A tyrosine on a loop near the C-terminus marked one end of the binding site on 1,4-dihydroxy-6-naphthoate synthase from Bacillales. The rest of the site mixed exposed aromatic side chains with many acidic ones, and the binder was a three-helix miniprotein of 63 residues.

Target sequence: MESQYDLFTKIFLDTDQEKTSVVETVSMIAKGSVTGSTILTEQAEIFIFNNGDFFEEKRNQGSDEFLYYRYYLDIEPIEDVDEKVYIAEISKLLAKLWDSGFKAIASCDFEDEFPRKGGYNFEER

Starting binder: MSERIERRREERKERALELAEELVEELPEELQEEAEEIAERFVELFPPMTARAIRVFRRAVGR

Backbone model:
Amino acid sequence: MESQYDLFTKIFLDTDQEKTSVVETVSMIAKGSVTGSTILTEQAEIFIFNNGDFFEEKRNQGSDEFLYYRYYLDIEPIEDVDEKVYIAEISKLLAKLWDSGFKAIASCDFEDEFPRKGGYNFEER
Amino acid sequence: MSERIERRREERKERALELAEELVEELPEELQEEAEEIAERFVELFPPMTARAIRVFRRAVGR
Repeated sequence: MESQYDLFTKIFLDTDQEKTSVVETVSMIAKGSVTGSTILTEQAEIFIFNNGDFFEEKRNQGSDEFLYYRYYLDIEPIEDVDEKVYIAEISKLLAKLWDSGFKAIASCDFEDEFPRKGGYNFEER
Repeated sequence: MSERIERRREERKERALELAEELVEELPEELQEEAEEIAERFVELFPPMTARAIRVFRRAVGR
């Protein structure tokens, strides 16, 4: 099948760690080169931002809590990246973020292909 | 952040806004002003308008 996805991925990320610590951790996991708050890998550029909607009291409340996480990653694929390679690498990043103790939720056109369907509660009511 | 990336972010926000406006137009007219205000905030958080994002938007509007 030819690629039909926009590969752009947003990962909402929560931790009490400072942004510089988050950048260092993500760069180690993704094996990327850091410039400021940007990490360049073989598959993508990862941009780390403070979430302006961060709200301490809501970041642990309910299915939409991820809207209130402290940070988010915007992940831009490099030009002509292999779709399957990109998805596999972002899946590994997401899983390792969970293993490192971060809360993480991925939003993108193909989020259902990630572990735990991107971390969102996929058990429908 | 490079000029290329800023341009791509703006393009995604424009596409997300167009889709959000389509969703707003499906609502009863008396709800549309409030929904437009919610959509503007929502687009900032969810440039990707996935099925999950649409469900979150509809929940915020109360539908």

That tyrosine, Y120, and the target's E111 met R52 from the binder's third helix. The binder's first helix lay across the target's F47, F49, D74 and E76, while its second reached D53 and L67. All structures and outcomes described here were computed from models of the interface, and none was measured. Each mutant was made from, and compared with, the best design so far, called the parent.

## Mutant 1: R52->D

The binder bearing R52->D was predicted to engage the target less tightly than the parent. The arginine had formed a salt bridge with the target's E111, leaned against Y120 and hydrogen-bonded to the backbone of A106 and K117. The mutant could not be placed reliably, but a short, negative side chain was probably a poor match for this acidic patch.

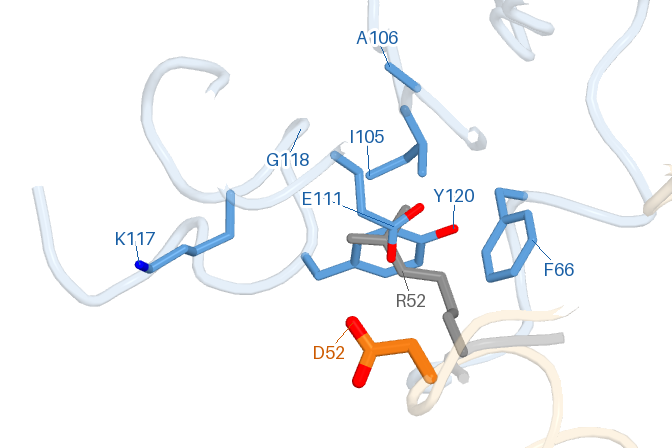
R52->D near the target's E111, K117 and Y120, with the old side chain gray, the new one orange and target residues blue. These views use one predicted model apiece and draw its polar contacts as dashes; the description keeps to bonds found in a majority of the models.

## Mutant 2: R9->H + R12->Y + R52->Q

Against the target, the R9->H + R12->Y + R52->Q variant performed worse than the parent in the prediction. Besides R52, it replaced two first-helix arginines: R9 had paired with the target's D74 and rested on F49, and R12 had paired with E76 and rested on F8. Losing positive charge was a plausible cause, but the pose was uncertain and no single swap could be blamed.

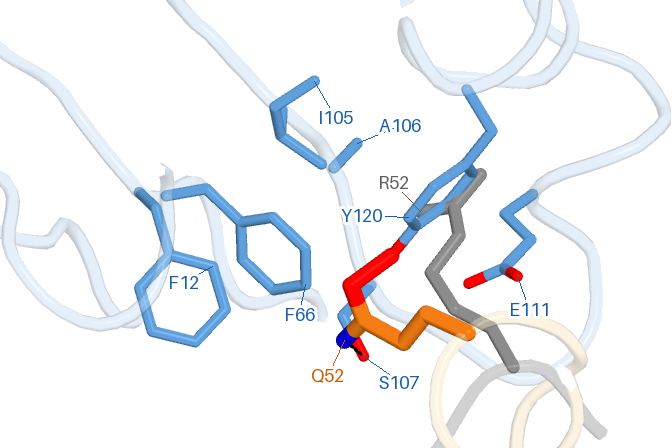
R52->Q with the target's F66, E111 and Y120.

## Mutant 3: L45->K + P47->I + A53->M

Computationally, the binder carrying L45->K + P47->I + A53->M bound favorably compared with the parent, and it became the new parent. On the second helix, L45 had only grazed the target, whereas lysine reached the target's F12 and L67, hydrogen-bonded to N51 and formed a salt bridge with D53. In the following loop, I47 made lighter contact with the target's K10 than proline had.

On the third helix, methionine reached the target's F66 and Y120, where alanine had made no lasting contact. The binder's F42 also settled against the target's D53 and Y68, while its F46 left F12 and F66. The gain could be credited only to the swaps as a group.

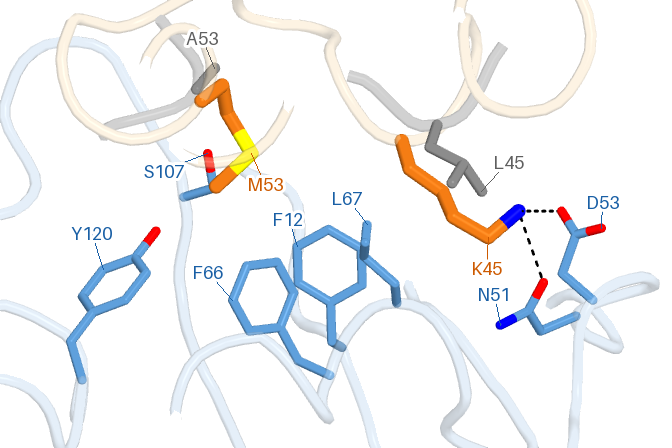
L45->K and A53->M among the target's F12, N51, D53, F66 and Y120.

## Mutant 4: K45->L

With K45->L, the binder was predicted to hold the target more tightly than the parent, and the swap was kept. Restoring leucine gave up the salt bridge to the target's D53 and the hydrogen bond to N51, but the side chain now nestled among F12, N51, L67 and Y72. The binder's I47 also gained a backbone hydrogen bond with the target's K10. This largely nonpolar pocket apparently suited leucine better, suggesting that the previous gain had come from I47, M53 or both.

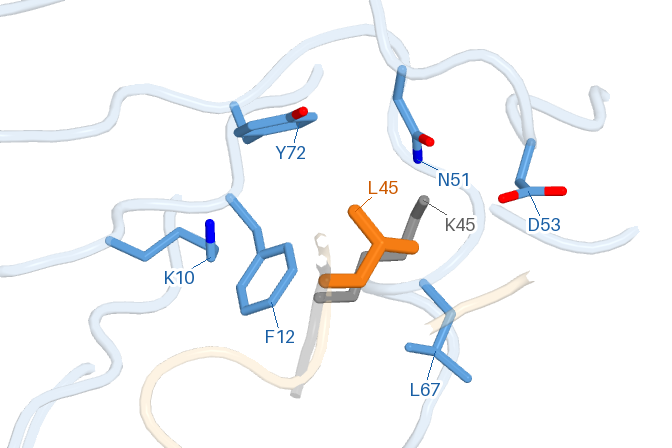
K45->L beside the target's F12, N51, D53, L67 and Y72.

## Mutant 5: R41->L

The R41->L variant was predicted to perform far worse than the parent. From the second helix, R41 had formed a salt bridge with the target's D53, which leucine merely brushed. A nonpolar side chain could not complement the carboxylate, the likely reason for the loss.

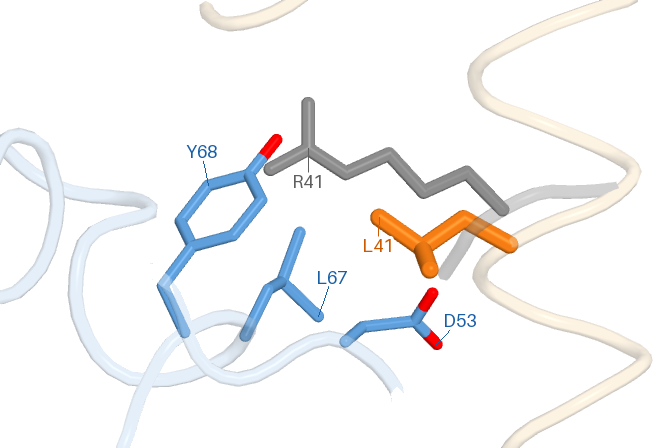
R41->L near the target's D53, L67 and Y68, with the old binder laid onto the new pose.

## Mutant 6: L27->F + F42->L + M53->A

In the calculation, the binder carrying L27->F + F42->L + M53->A bound very unfavorably compared with the parent. L27 sat in a binder loop with no regular hold on the target, but F42 had covered the target's D53 and Y68, and M53 had reached F66 and Y120. Shrinking both may have removed too much packing, although no dependable pose emerged to confirm this.

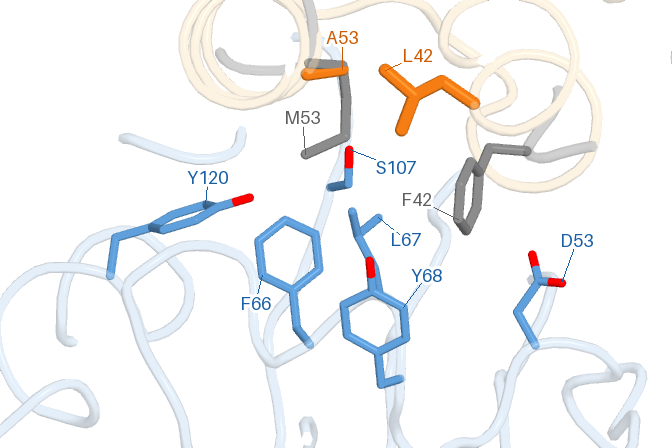
F42->L and M53->A with the target's D53, F66, Y68 and Y120.

## Mutant 7: I5->H

The binder bearing I5->H was expected to engage the target less tightly than the parent. The first-helix isoleucine had lain against the target's F47 and E76. Histidine kept both and added a hydrogen bond to the target's E45, though the binder's T50 lost touch with C108. The local contacts did not explain the decline; perhaps the aromatic ring preferred a nonpolar neighbor.

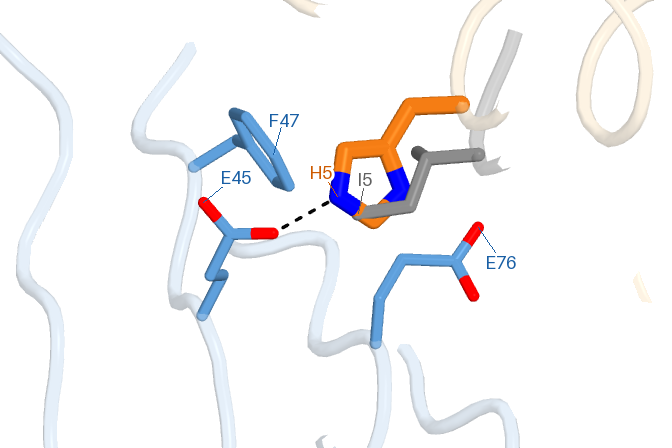
I5->H beside the target's E45, F47 and E76.

## Mutant 8: L27->F + T50->S + M53->A

The modelled L27->F + T50->S + M53->A variant fared far worse than the parent. Position 27 stayed clear of the target. In the loop before the third helix, serine traded threonine's packing against the target's C108 for hydrogen bonds to S107 and E111. Alanine lost methionine's reach to F66 and Y120, and the binder's F42 came away from D53 and Y68. The new polar bonds apparently could not offset the lost packing, though the swaps were not tested separately.

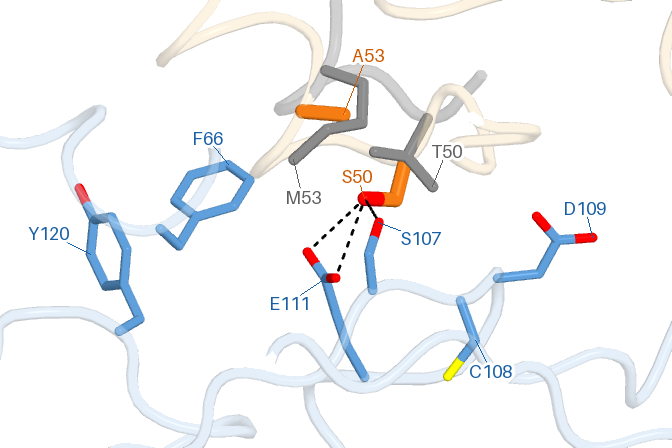
T50->S and M53->A near the target's F66, S107, C108, E111 and Y120.

## Mutant 9: R9->A + L45->I + T50->G

Computationally, R9->A + L45->I + T50->G left binding far less favorable than the parent's. R9 had bridged the target's D74 and E76, L45 had occupied the pocket by F12 and Y72, and T50 had touched C108. Alanine and glycine removed most or all of a side chain, while isoleucine shifted a branch toward the backbone. With no trustworthy pose, their separate effects remained unknown.

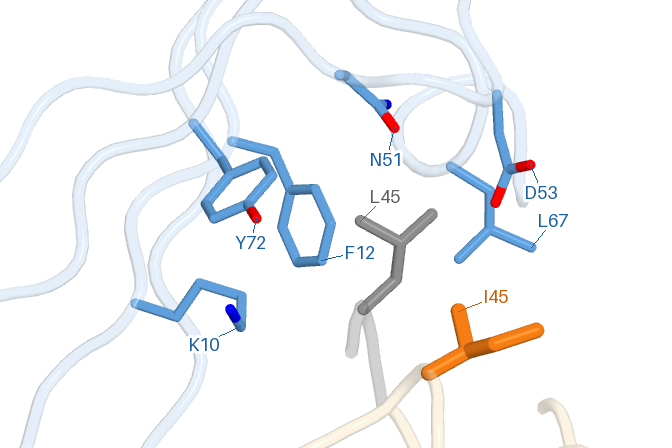
L45->I with the target's F12, N51, L67 and Y72.

## Mutant 10: R9->K

The binder bearing R9->K was predicted to grip the target far less tightly than the parent, and its placement was uncertain. Lysine preserved the charge, so charge alone seemed insufficient. Arginine's broad, flat guanidinium group was probably better able to span the target's D74 and E76 while the side chain lay against F49. The earlier mutants with histidine or alanine here were consistent with this reading.

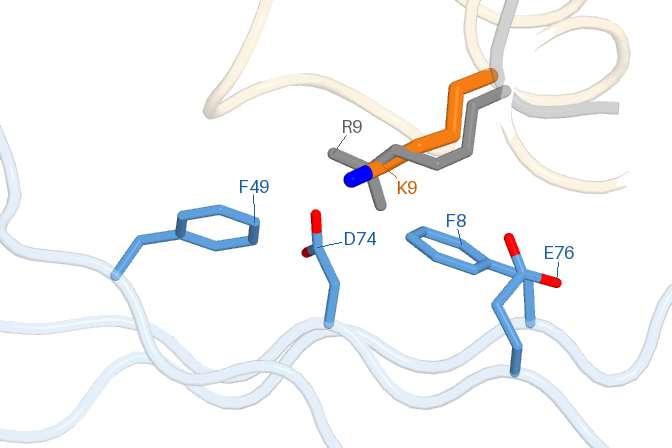
R9->K near the target's F49, D74 and E76.

## Mutant 11: F42->M

Against the target, the F42->M variant was computed to perform far worse than the parent. The second-helix phenylalanine had covered the target's D53 and Y68, but methionine held neither. The binder's I5 and R9 also lost their packing against the target's F47 and F49. A rigid ring may have helped to seat the whole binder in a way that a flexible chain could not.

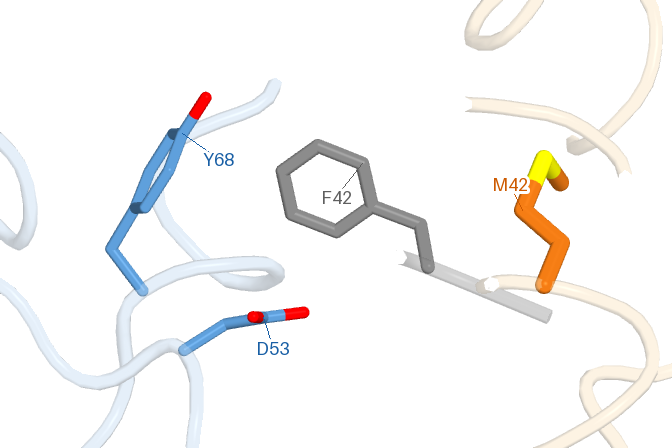
F42->M beside the target's D53 and Y68.

## Mutant 12: F42->L

In the model, the binder carrying F42->L bound unfavorably compared with the parent. Leucine retained contact with the target's D53 but not Y68, and the penalty was milder than with methionine. Both were hydrophobic, so the position seemed to need phenylalanine's shape and reach as well.

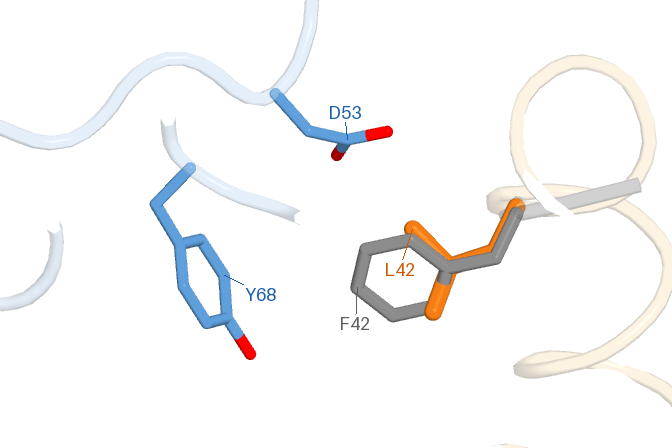
F42->L beside the target's D53 and Y68.

## Mutant 13: R8->Q

With R8->Q, the binder was predicted to engage the target less tightly than the parent. In the parent, this first-helix arginine formed a salt bridge with the target's D6. The shorter, neutral glutamine only skimmed E76, so the lost charge pair probably accounted for the decline.

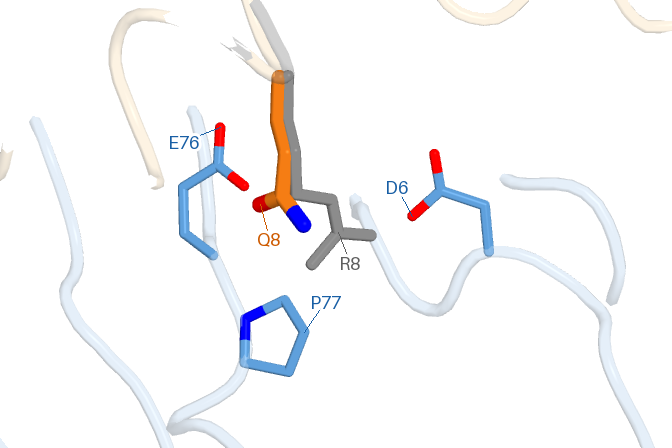
R8->Q near the target's D6, E76 and P77.

## Mutant 14: A60->Q

The A60->Q variant outperformed the parent in the prediction and took its place. Near the end of the third helix, alanine had made no persistent contact. Glutamine hydrogen-bonded to the target's D64 and Y68 and lay against L67, while the binder's R59 added packing against D64. A longer side chain with a polar tip seemed to suit this mixed surface, adding contacts where there had been none to sacrifice.

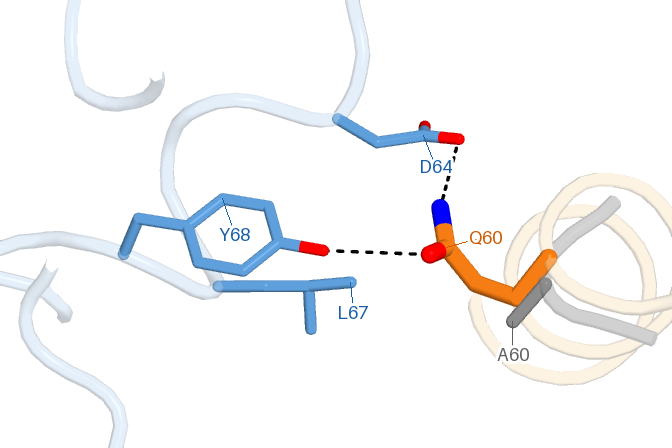
A60->Q with the target's D64, L67 and Y68.

## Mutant 15: F46->G

Computationally, the binder carrying F46->G bound less favorably than the parent. By now F46, at the end of the second helix, only grazed the target's L67, so little direct contact was lost. However, the binder's R9 parted from the target's F49 and D74, and its R12 from D6, although other contacts formed. Glycine may have loosened the helix end and shifted the binder.

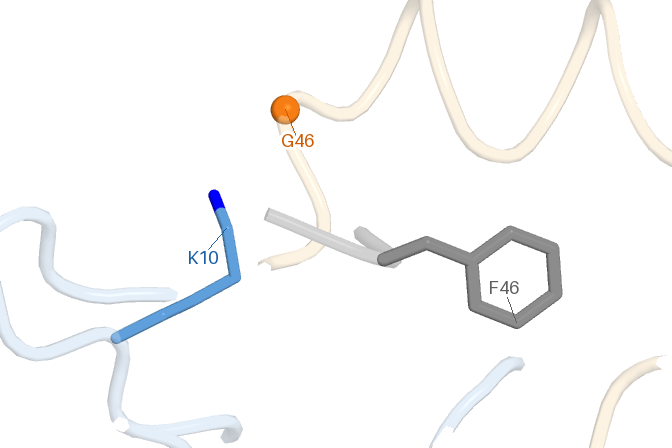
F46->G near the target's K10, with the old binder laid onto the new pose.

## Mutant 16: R41->L

Made in the parent containing Q60, R41->L was again predicted to weaken the hold on the target greatly. The salt bridge to the target's D53 vanished, and the binder's R59 and Q60 lost, respectively, packing and a hydrogen bond with D64. The repeated result supported the importance of pairing D53 with a positive charge.

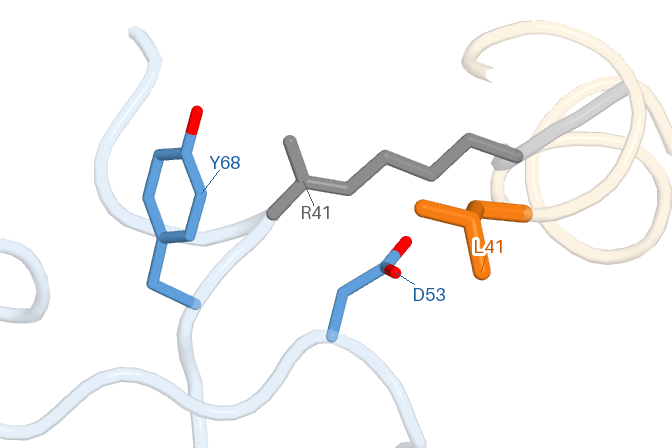
R41->L beside the target's D53 and Y68.

## Mutant 17: E44->R

The E44->R variant was predicted to fare worse than the parent. On the second helix, E44 had made a backbone hydrogen bond with the target's K10, whereas arginine found no stable partner. The binder's L45 picked up such a bond, but its F42 left the target's D53 and Y68, and its R9 left F49. Added positive charge thus did not help everywhere on this acidic target, perhaps because K10 was itself positive.

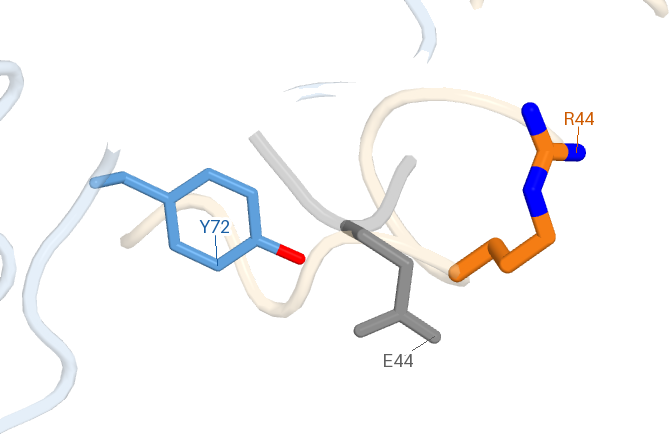
R44 from the E44->R swap, shown with the target's Y72.

## Mutant 18: R52->E

In the calculation, the binder carrying R52->E bound far less favorably than the parent. Glutamate still touched the target's Y120 but lost arginine's salt bridges to E111 and D112. As with aspartate earlier, an acid had been placed among acids, and repulsion was the likely cost.

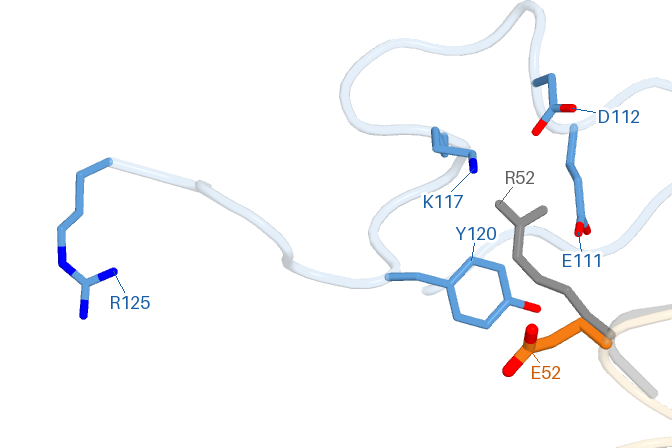
R52->E among the target's E111, D112, K117, Y120 and R125.

## The final design

Mutant 14 was the best design overall. It differed from the start by P47->I + A53->M + A60->Q, had a confidently modelled interface and was predicted to bind far better.

Final binder: MSERIERRREERKERALELAEELVEELPEELQEEAEEIAERFVELFIPMTARMIRVFRRQVGR

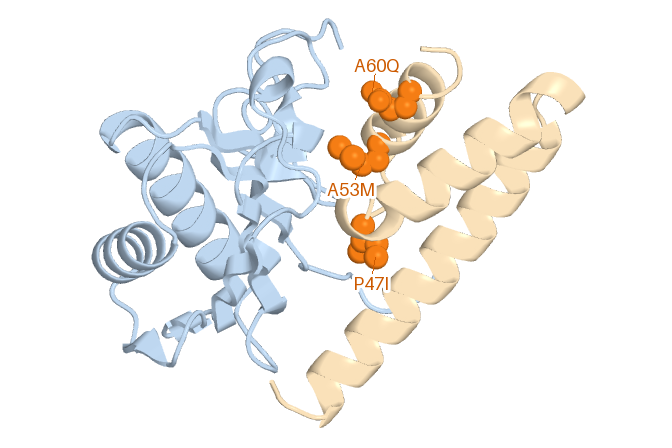
The final complex, with the target pale blue, the binder pale orange and the side chains that differ from the start as orange spheres.

The predictions favored arginines facing the target's acids: binder R9 at D74, R41 at D53, R52 at E111 and D112, and R8 at D6. R12 and R59 made similar pairs but were never changed alone. Between these charges, the models preferred well-fitted nonpolar side chains: I5 against the target's F47, F42 against Y68, and L45 in the pocket of F12, L67 and Y72. Q60 supplied a polar tip for the target's D64 and Y68. M53 against the target's F66 and I47 along K10 belonged to the favored design, though neither was tested in isolation.

The predictions argued against acids at binder position 52, leucine at 41, glycine at 46, arginine at 44, and even the conservative replacement of R9 by lysine or F42 by aliphatic residues. Above all, they favored extending the interface from unused positions over trading established packing for new polar bonds.